# Side-chain substitutions in a minibinder against RfaH

The target is the transcription antitermination protein RfaH from Burkholderiales: MAMNGTTAAWYLVQTKPRQELRAVEQLRNQDFTCFLPTLAVEKLVQGKLEECVEPMFSRYLFIRLDLGRDNWSPVRSTRGVSKLVSFGGRFATLPDDCVAALQSAQEERPRRLFEPGDRVSVIQGPFAGLEGIYQMHDGEARALVLIELMNQPHKLKLAVQMLRKAA

The starting binder is a 78-residue helical miniprotein: EVLDRLMEEFRRLRDRDYSREEAEEFMDELTSRLRRLIRRLRRGGRRRNRDGYYRLLRAIIELFRIYFELLDRAEEEQ

Folding the sequences together gives this model.
């Protein structure tokens, strides 16, 4: 058997810091099959809530290689790539089932900055220092927060940037 | 709960120095546990227990995050 012990598998690529997107793009430009797991997250950008895409794992992505057939030597010199992860001279692999699970997880809804019921602290403005319960947002980066004032609950509309999750 | 127990187990292991062989064993064990959980969830079906399916997927993601953090620490110490 000329190919006994060599089949296509998923390998781990370590990227340079914050260059995950560059690395996956540059590897794909060389016709490598790659998967960079990402998540959609909700972030505050210039006072607005926006959906952003972020790498699921800092500094790691996956590449599909058949080490007995592919010319994989260019991987290490690709822009954004630091190395193929190895243990004792053997490259680390990940089973196809695990990669498929990560691909499925990528289809989850965006993670919100706050969820209803979260305990929050006010860090700016005339109510700074108070804690409250996040209720909802109005789509313009403002939040309705239930805050106790003088032993009575009040619903206040505050800019989301004035809030932080409480411990 | 199964998720909390797995996370605690890996956190304890994260506090120790790892040899090359121990790192390989952790990757194999992680992979084996993840495959078993994925297979069991797939037999039960997403339609029958959608919340449980997605909780296990998130657990898988968190376990990989822990593994990559440990790998990063090992390289920083080199």
């Amino acid at each position: 058997m000329a190919m006994n012990g060599t089949t296509a598998a998923w390998y781990l690529v370590q990227t340079k810091p914050r260059q995950e997107l560059r690395a996956v793009e540059q590897l794909r430009n060389q016709d490598f099959t790659c998967f960079l797991p990402t998540l959609a997250v909700e972030k505050l950008v210039q006072g607005k809530l926006e959906e952003c895409v972020e790498p699921m794992f800092s500094r790691y992505l996956f590449i599909r290689l058949d080490l007995g057939r592919d010319n994989w030597s260019p991987v290490r010199s690709t822009r954004g790539v630091s190395k193929l992860v190895s243990f004792g001279g053997r490259f680390a692999t990940l089973p196809d089932d695990c990669v498929a699970a990560l691909q499925s997880a990528q289809e989850e809804r965006p993670r919100r900055l706050f969820e209803p019921g979260d305990r929050v602290s006010v860090i700016q403005g005339p109510f700074a220092g108070l804690e409250g319960i996040y209720q909802m947002h109005d789509g313009e980066a403002r939040a309705l927060v239930l805050i106790e004032l003088m032993n009575q609950p009040h619903k206040l509309k505050l800019a989301v940037q004035m809030l932080r999750k409480a411990a | 709960e199964v998720l909390d127990r797995l996370m605690e187990e890996f956190r304890r292991l994260r506090d120790r120095d790892y040899s090359r062989e121990e790192a390989e064993e952790f990757m194999d064990e992680l992979t084996s546990r993840l495959r078993r959980l994925i297979r069991r969830l797939r037999r039960g079906g997403r339609r029958r227990n959608r919340d449980g399916y997605y909780r296990l997927l998130r657990a898988i993601i968190e376990l990989f995050r822990i593994y990559f953090e440990l790998l990063d620490r090992a390289e920083e110490e080199q």

The binder's second and third helices cover a largely hydrophobic site. The target contributes Leu12, Tyr60 and Phe62 from strands, Met56, Phe57, Val85, Phe87 and Pro95 from loops, and a helical stretch from Asp97 to Ala105. Its charged residues here also include Arg59, Lys83, Arg90 and Glu108.

All structures and outcomes here come from computed predictions of the interface, not from measurement. Each variant is built on and compared with the best design so far, called the reference. Substitutions are always in the binder.

## 1. Ile38 to Leu, Tyr67 to Phe

Ile38, in helix 2, rests on target Ala101, and Tyr67, in helix 3, grazes target Phe87. The predicted change in binding is essentially none, so the starting design remains the reference. Leu38 also reaches target Asp97 and Cys98, while Phe67 brushes target Leu12. Both substitutions are conservative, which probably explains the tie.

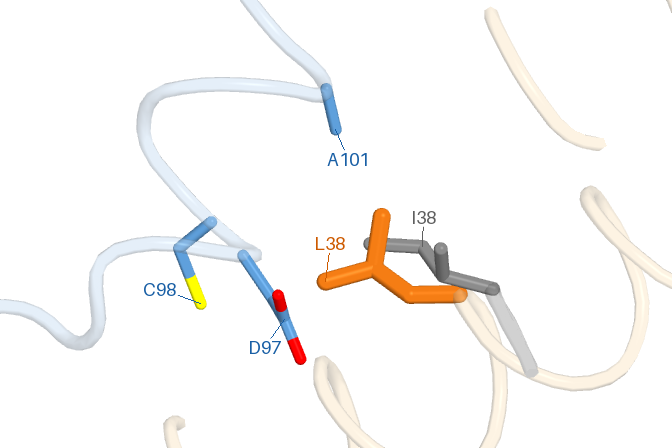
Ile38 to Leu beside target Asp97, Cys98 and Ala101, with the old side chain gray, the new one orange and target residues blue. Only one of the repeated predictions is pictured each time, with dashes for its possible hydrogen bonds; only those that persist from model to model count as bonds in the text.

## 2. Phe64 to Gln, Arg65 to Ala

In helix 3, Phe64 sits against target Phe57, Leu94 and Leu102. Arg65 touches target Phe57 and hydrogen-bonds to the Met56 backbone. When both substitutions enter the reference, predicted binding weakens, and they are dropped. No reliable pose emerges. A polar amide plausibly suits that oily pocket poorly, though losing the arginine may also matter.

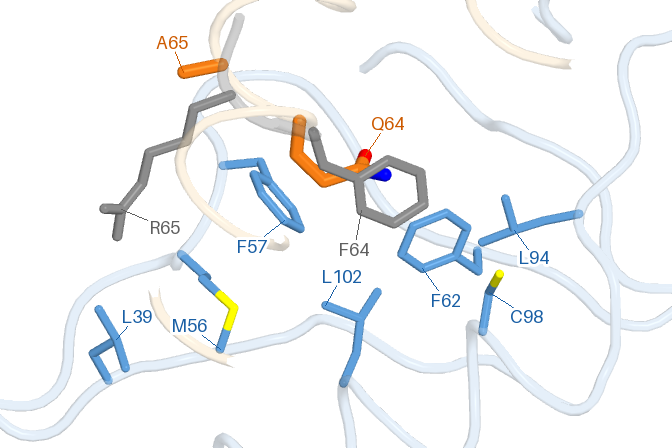
Phe64 to Gln and Arg65 to Ala, laid onto the earlier pose near target Met56, Phe57, Leu94 and Leu102.

## 3. Ala23 to Arg, Ala74 to Leu

Ala23, in helix 2, only skims target Phe87, and Ala74, in helix 3, has no lasting target contact. Introducing the pair increases predicted affinity, and both are carried forward. Neither new side chain holds a steady contact. Binder Glu24 gains a hydrogen bond to the target Gly88 backbone while Arg65 loses its bond to Met56, so the benefit may be indirect.

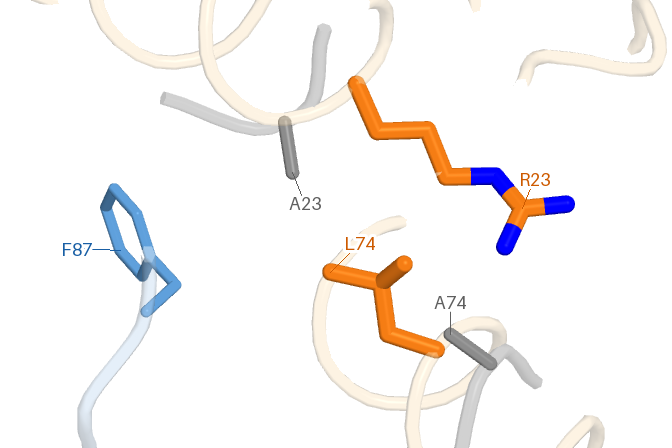
Ala23 to Arg and Ala74 to Leu, with target Phe87.

## 4. Asp28 to Gly, Leu71 to Ile

Asp28, in helix 2, is just within reach of target Phe87, and Leu71, in helix 3, lies on target Tyr60, Val85 and Phe87. What the pair does, basically, is leave predicted binding as it was, and the reference stays. Gly28 makes no steady contact, while Ile71 keeps the leucine's partners, suggesting that either isomer can cover this patch.

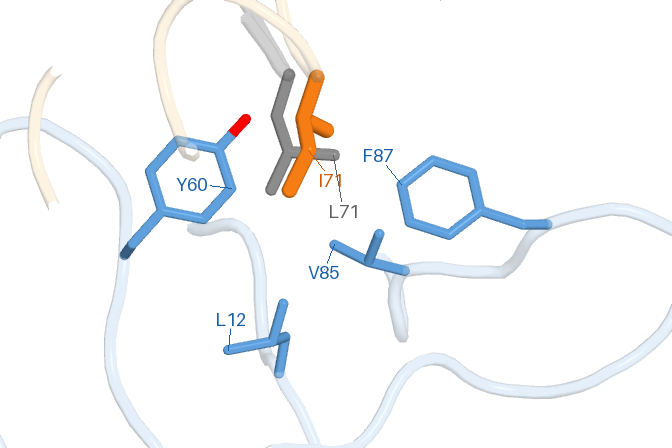
Leu71 to Ile among target Leu12, Tyr60, Val85 and Phe87.

## 5. Leu57 to Arg, Glu75 to Leu

In helix 3, Leu57 touches target Ala105 and Glu108, and Glu75 forms a salt bridge with target Lys83. The computed verdict is stabilizing for binding, making this the new reference. Arg57 stays on Ala105, and Leu75 settles onto target Tyr60 and Val85. Covering those nonpolar surfaces may be worth more than an exposed ion pair, but the arginine could share the credit.

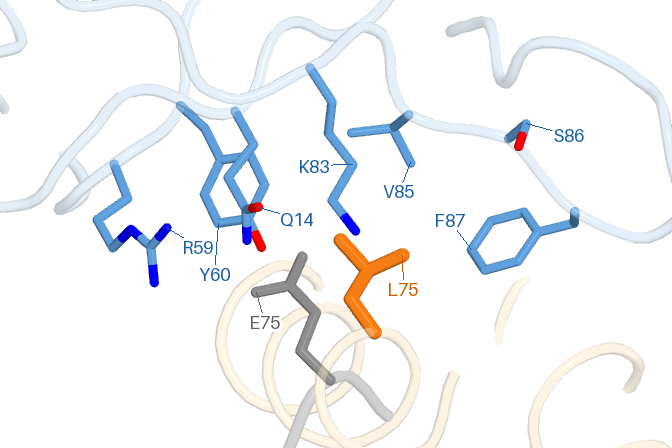
Glu75 to Leu near target Tyr60, Lys83 and Val85.

## 6. Phe64 to Leu, Phe68 to Gln

Phe64 now contacts target Phe57, Cys98 and Leu102. One turn along, Phe68 nestles among target Leu12, Phe57, Tyr60 and Phe62. Against the reference, this variant likely loses heavily on predicted binding and is discarded. The model cannot place it with confidence, presumably because removing both rings strips the hydrophobic center of the interface.

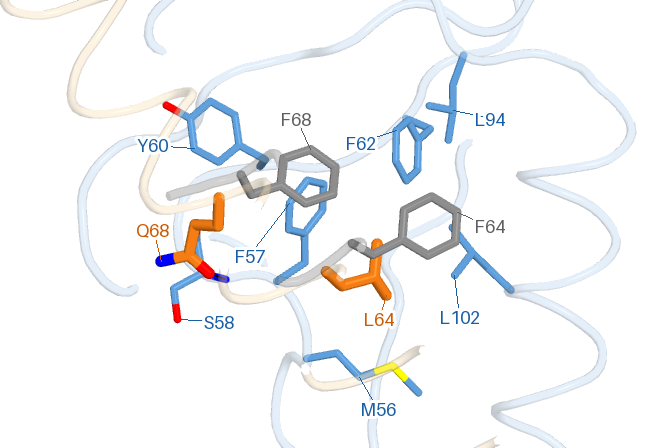
Phe64 to Leu and Phe68 to Gln, with target Phe57, Tyr60, Phe62 and Leu102.

## 7. Phe68 to Leu, Asp72 to Thr

Phe68 occupies that aromatic pocket, and Asp72, a turn further on, leans on and hydrogen-bonds to target Tyr60. The predicted change in binding is a decrease, so neither substitution is kept. Thr72 preserves the hydrogen bond, but Leu68 falls short of target Phe62. Leucine may underfill the pocket, although the lost charge at 72 could contribute.

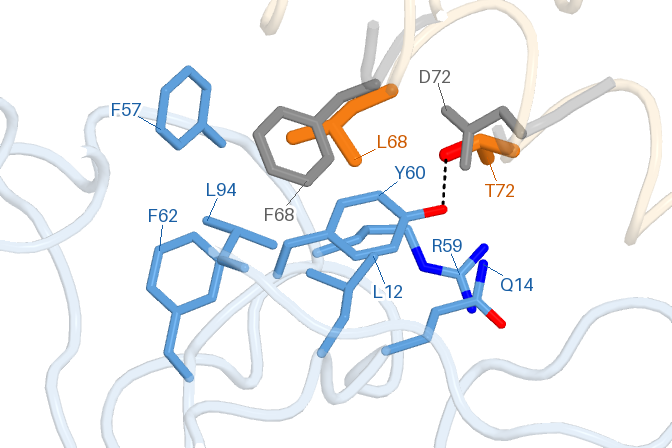
Phe68 to Leu and Asp72 to Thr, with target Leu12, Phe57, Tyr60 and Phe62.

## 8. Arg65 to Tyr, Phe68 to Trp

Arg65 lies against target Phe57, which also lines the pocket around Phe68. With both replaced, predicted binding is greatly weakened, and the reference stands. There is no trustworthy pose to inspect. Tryptophan may be too large for a pocket that fits phenylalanine, or the two bulky rings may crowd target Phe57 together.

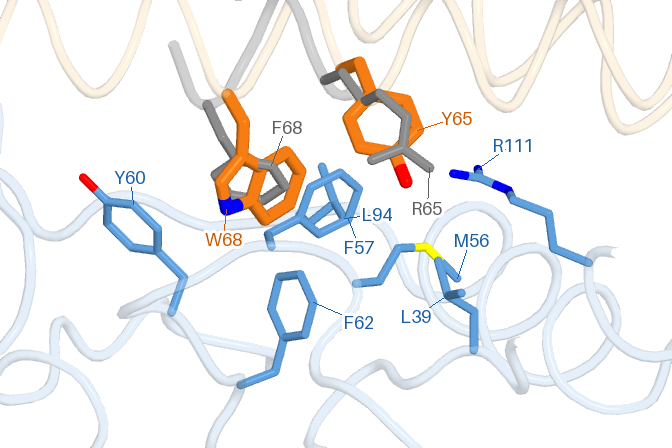
Arg65 to Tyr and Phe68 to Trp near target Met56, Phe57, Tyr60 and Phe62.

## 9. Ile61 to Phe, Gln78 to Tyr

Ile61, in helix 3, touches target Met56 and Ala105. Gln78, the binder's last residue, hydrogen-bonds to the target Ser86 backbone. Introducing these substitutions lowers predicted affinity, and they are set aside. Phe61 leaves Ala105 and meets target Leu39, Met56 and Phe57, while Tyr78 finds no steady partner. The lost hydrogen bond is one plausible cost.

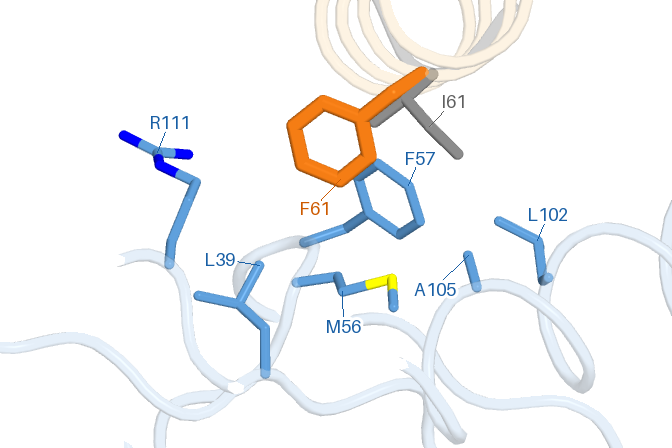
Ile61 to Phe among target Leu39, Met56, Phe57 and Ala105.

## 10. Leu75 to Tyr, Gln78 to Leu

Leu75 covers target Tyr60 and Val85, next to the bond between Gln78 and target Ser86. In short, the pair reduces predicted binding and is not adopted. Tyr75 touches target Lys83 and Val85 and takes over the Ser86 bond, but leaves Tyr60. Leu78 makes no lasting contact. Restoring the bond from another position apparently does not make up for what is lost.

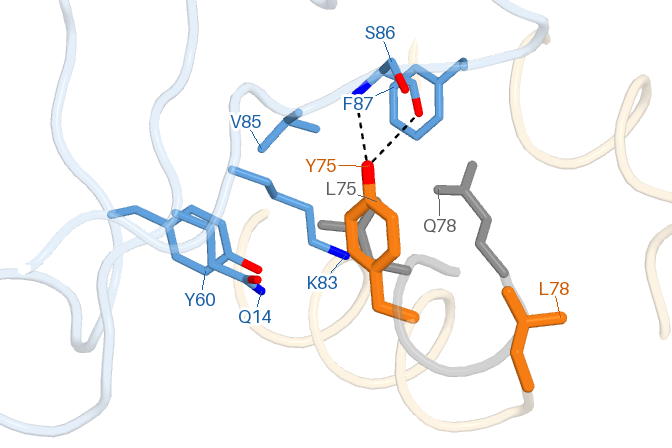
Leu75 to Tyr and Gln78 to Leu, with target Tyr60, Lys83, Val85 and Ser86.

## 11. Leu71 to Ile

This time Leu71, which sits on target Tyr60, Val85 and Phe87, changes alone. The computed verdict is neutral for binding, so leucine stays. Ile71 shifts to target Leu12 and Tyr60, and binder Leu75 picks up Phe87. As in variant 4, the position seems tolerant of a different aliphatic shape.

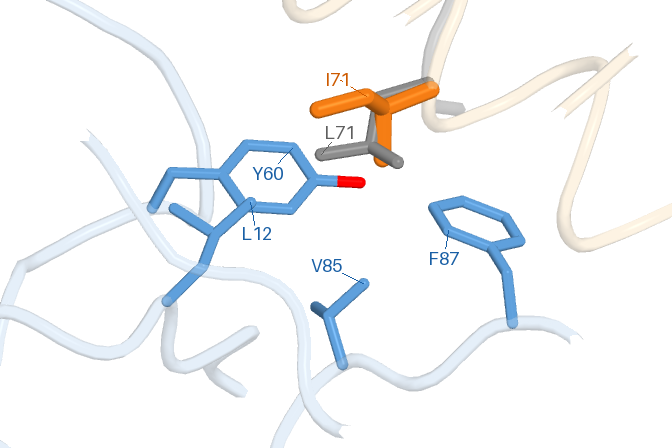
Leu71 to Ile, with target Leu12, Tyr60, Val85 and Phe87.

## 12. Arg42 to Leu

Arg42, in helix 2, makes only glancing contact with target Asp97 and Ala100. Against the reference, leucine likely wins on predicted binding, and it is carried forward. Leu42 itself just brushes target Ala101. However, binder Arg39 gains a salt bridge to target Asp97, Arg35 reaches Cys98, and Ile60 meets Ala101. Removing one of several crowded arginines may let its neighbors settle better.

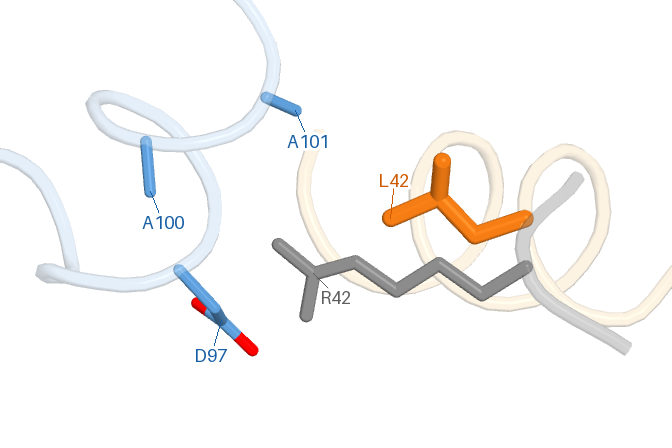
Arg42 to Leu near target Asp97, Ala100 and Ala101.

## 13. Arg23 to Ile, Leu41 to Met

In helix 2, Arg23 skims target Phe87, and Leu41 has no persistent target contact. The predicted change in binding is a large decrease, and both substitutions are dropped. Ile23 has no steady partner, and Met41 grazes target Ala101. Binder Met27 loses target Phe87 and Asp28 loses a salt bridge to target Arg90, hinting that helix 2 sits differently. The edited residues' own contacts do not explain the drop.

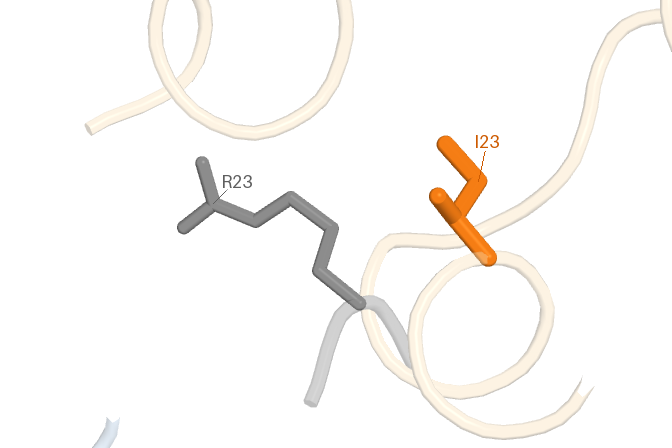
Arg23 to Ile, with the old binder laid onto the new pose and no target residue close enough to draw.

## 14. Met27 to Leu, Arg35 to Glu

Also in helix 2, Met27 rests on target Phe87, while Arg35 runs along target Pro95 and Cys98 and pairs with Asp97. When these substitutions go in, predicted binding is weakened, so the reference holds. Leu27 retains Phe87. Glu35 keeps only Pro95 and puts a negative charge near Asp97, making repulsion in place of attraction the likelier cause.

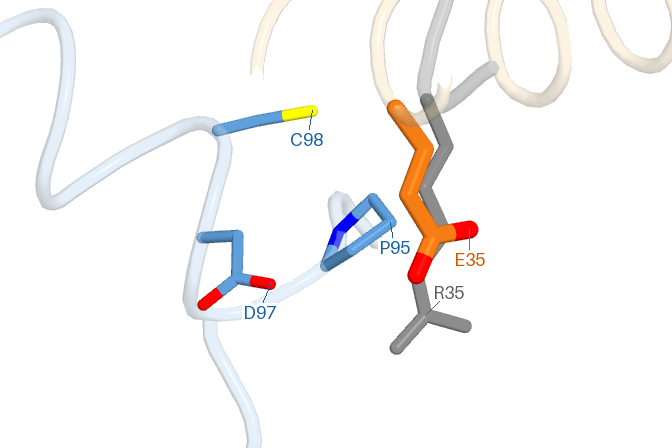
Arg35 to Glu beside target Pro95, Asp97 and Cys98.

## 15. Phe64 to Tyr, Tyr67 to Asn

Phe64 is enclosed by target Phe57, Cys98 and Leu102, and Tyr67 now leans on target Leu94. Introducing the pair sharply decreases predicted affinity, and it is discarded. The binding pose becomes uncertain. Burying a hydroxyl at 64 could be costly, and asparagine at 67 offers little to a nonpolar surface.

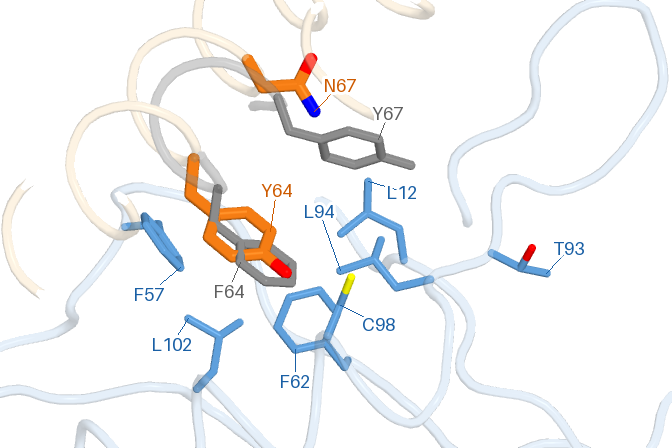
Phe64 to Tyr and Tyr67 to Asn near target Phe57, Leu94, Cys98 and Leu102.

## 16. Arg57 to Pro, Phe64 to Leu

Arg57 now forms a salt bridge with target Glu108 and a hydrogen bond to the Ala105 backbone, while Phe64 fills its usual pocket. Basically, these substitutions cut predicted binding steeply, and neither is kept. The pose shifts. Pro57 touches only Ala105, and Leu64 contacts target Phe57, Leu94 and Leu102. Proline gives up both polar links and probably distorts the helix, so the smaller residue at 64 cannot be blamed alone.

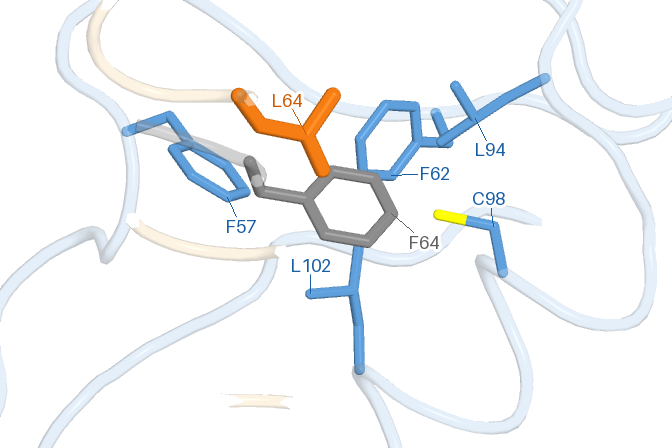
Phe64 to Leu among target Phe57, Leu94, Cys98 and Leu102.

## 17. Asp28 to Glu, Ile60 to Phe

Asp28 pairs with target Arg90, and Ile60, in helix 3, lies on target Ala101 and Ala105. The computed verdict is strongly destabilizing for binding, leaving the reference unchanged. Glu28 loses the salt bridge, and Phe60 trades Ala105 for target Leu102. Since glycine at 28 was tolerated in variant 4, albeit before that bridge appeared, a bulky ring wedged against the target helix is the stronger suspect.

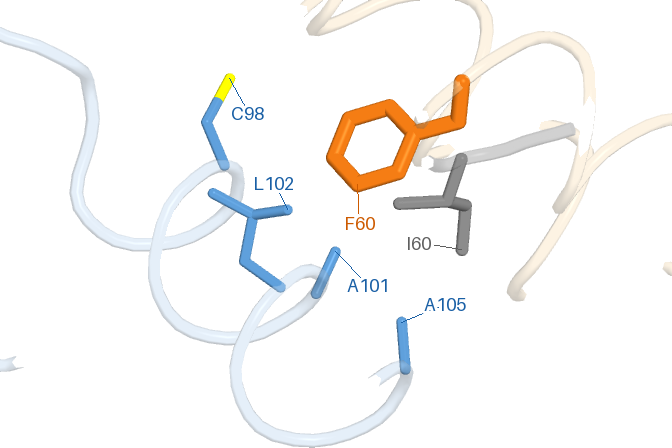
Ile60 to Phe beside target Ala101, Leu102 and Ala105.

## 18. Arg65 to Met, Gln78 to Phe

Arg65 lightly touches target Met56 and Phe57, while Gln78 bonds to the target Ser86 backbone and rests on Phe87. Against the reference, the variant likely loses on predicted binding and is not kept. Met65 lies on Phe57, but Phe78 has no steady contact, and binder Arg57 loses its bridge to target Glu108. As in variants 9 and 10, glutamine's hydrogen bond may be missed.

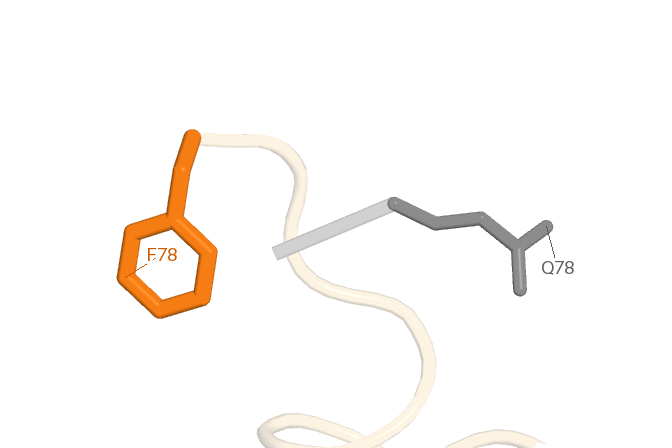
Gln78 to Phe, with the old binder laid onto the new pose and no target residue near enough to show.

## What the predictions favor against RfaH

The best design is variant 12, which carries Ala23 to Arg, Arg42 to Leu, Leu57 to Arg, Ala74 to Leu and Glu75 to Leu. It has a confidently modeled interface and is predicted to bind far better than the start.

Its sequence is: EVLDRLMEEFRRLRDRDYSREEREEFMDELTSRLRRLIRRLLRGGRRRNRDGYYRLRRAIIELFRIYFELLDRLLEEQ

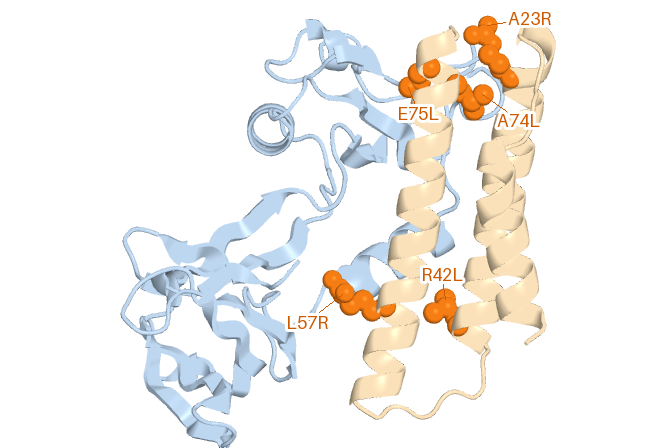
The final complex, with the target pale blue, the binder pale orange and side chains that differ from the start as orange spheres.

The predictions favor phenylalanine at binder positions 64 and 68, filling the hydrophobic surface around target Phe57. Every variant replacing either fares worse, although each also carries a second substitution. Around them, aliphatic side chains fit: isoleucine at 60 and 61, leucine or isoleucine at 71, and leucine at 74 and 75 toward target Tyr60, Val85 and Phe87.

At the rim, the models favor complementary polar groups. Binder Arg35 and Arg39 pair with target Asp97, Arg57 with target Glu108, Glu24 and Asp28 with target Arg90, and Asp72 with target Arg59, while Gln78 bonds to the target Ser86 backbone. Leucine beats arginine at 42, the only gain traced to a single substitution.

With the caution that paired substitutions share the blame, the predictions argue against polar or resized residues at 64 and 68, aromatic rings at 60, 61 and 75, a negative charge at 35, proline at 57, and a hydrophobic replacement for Gln78.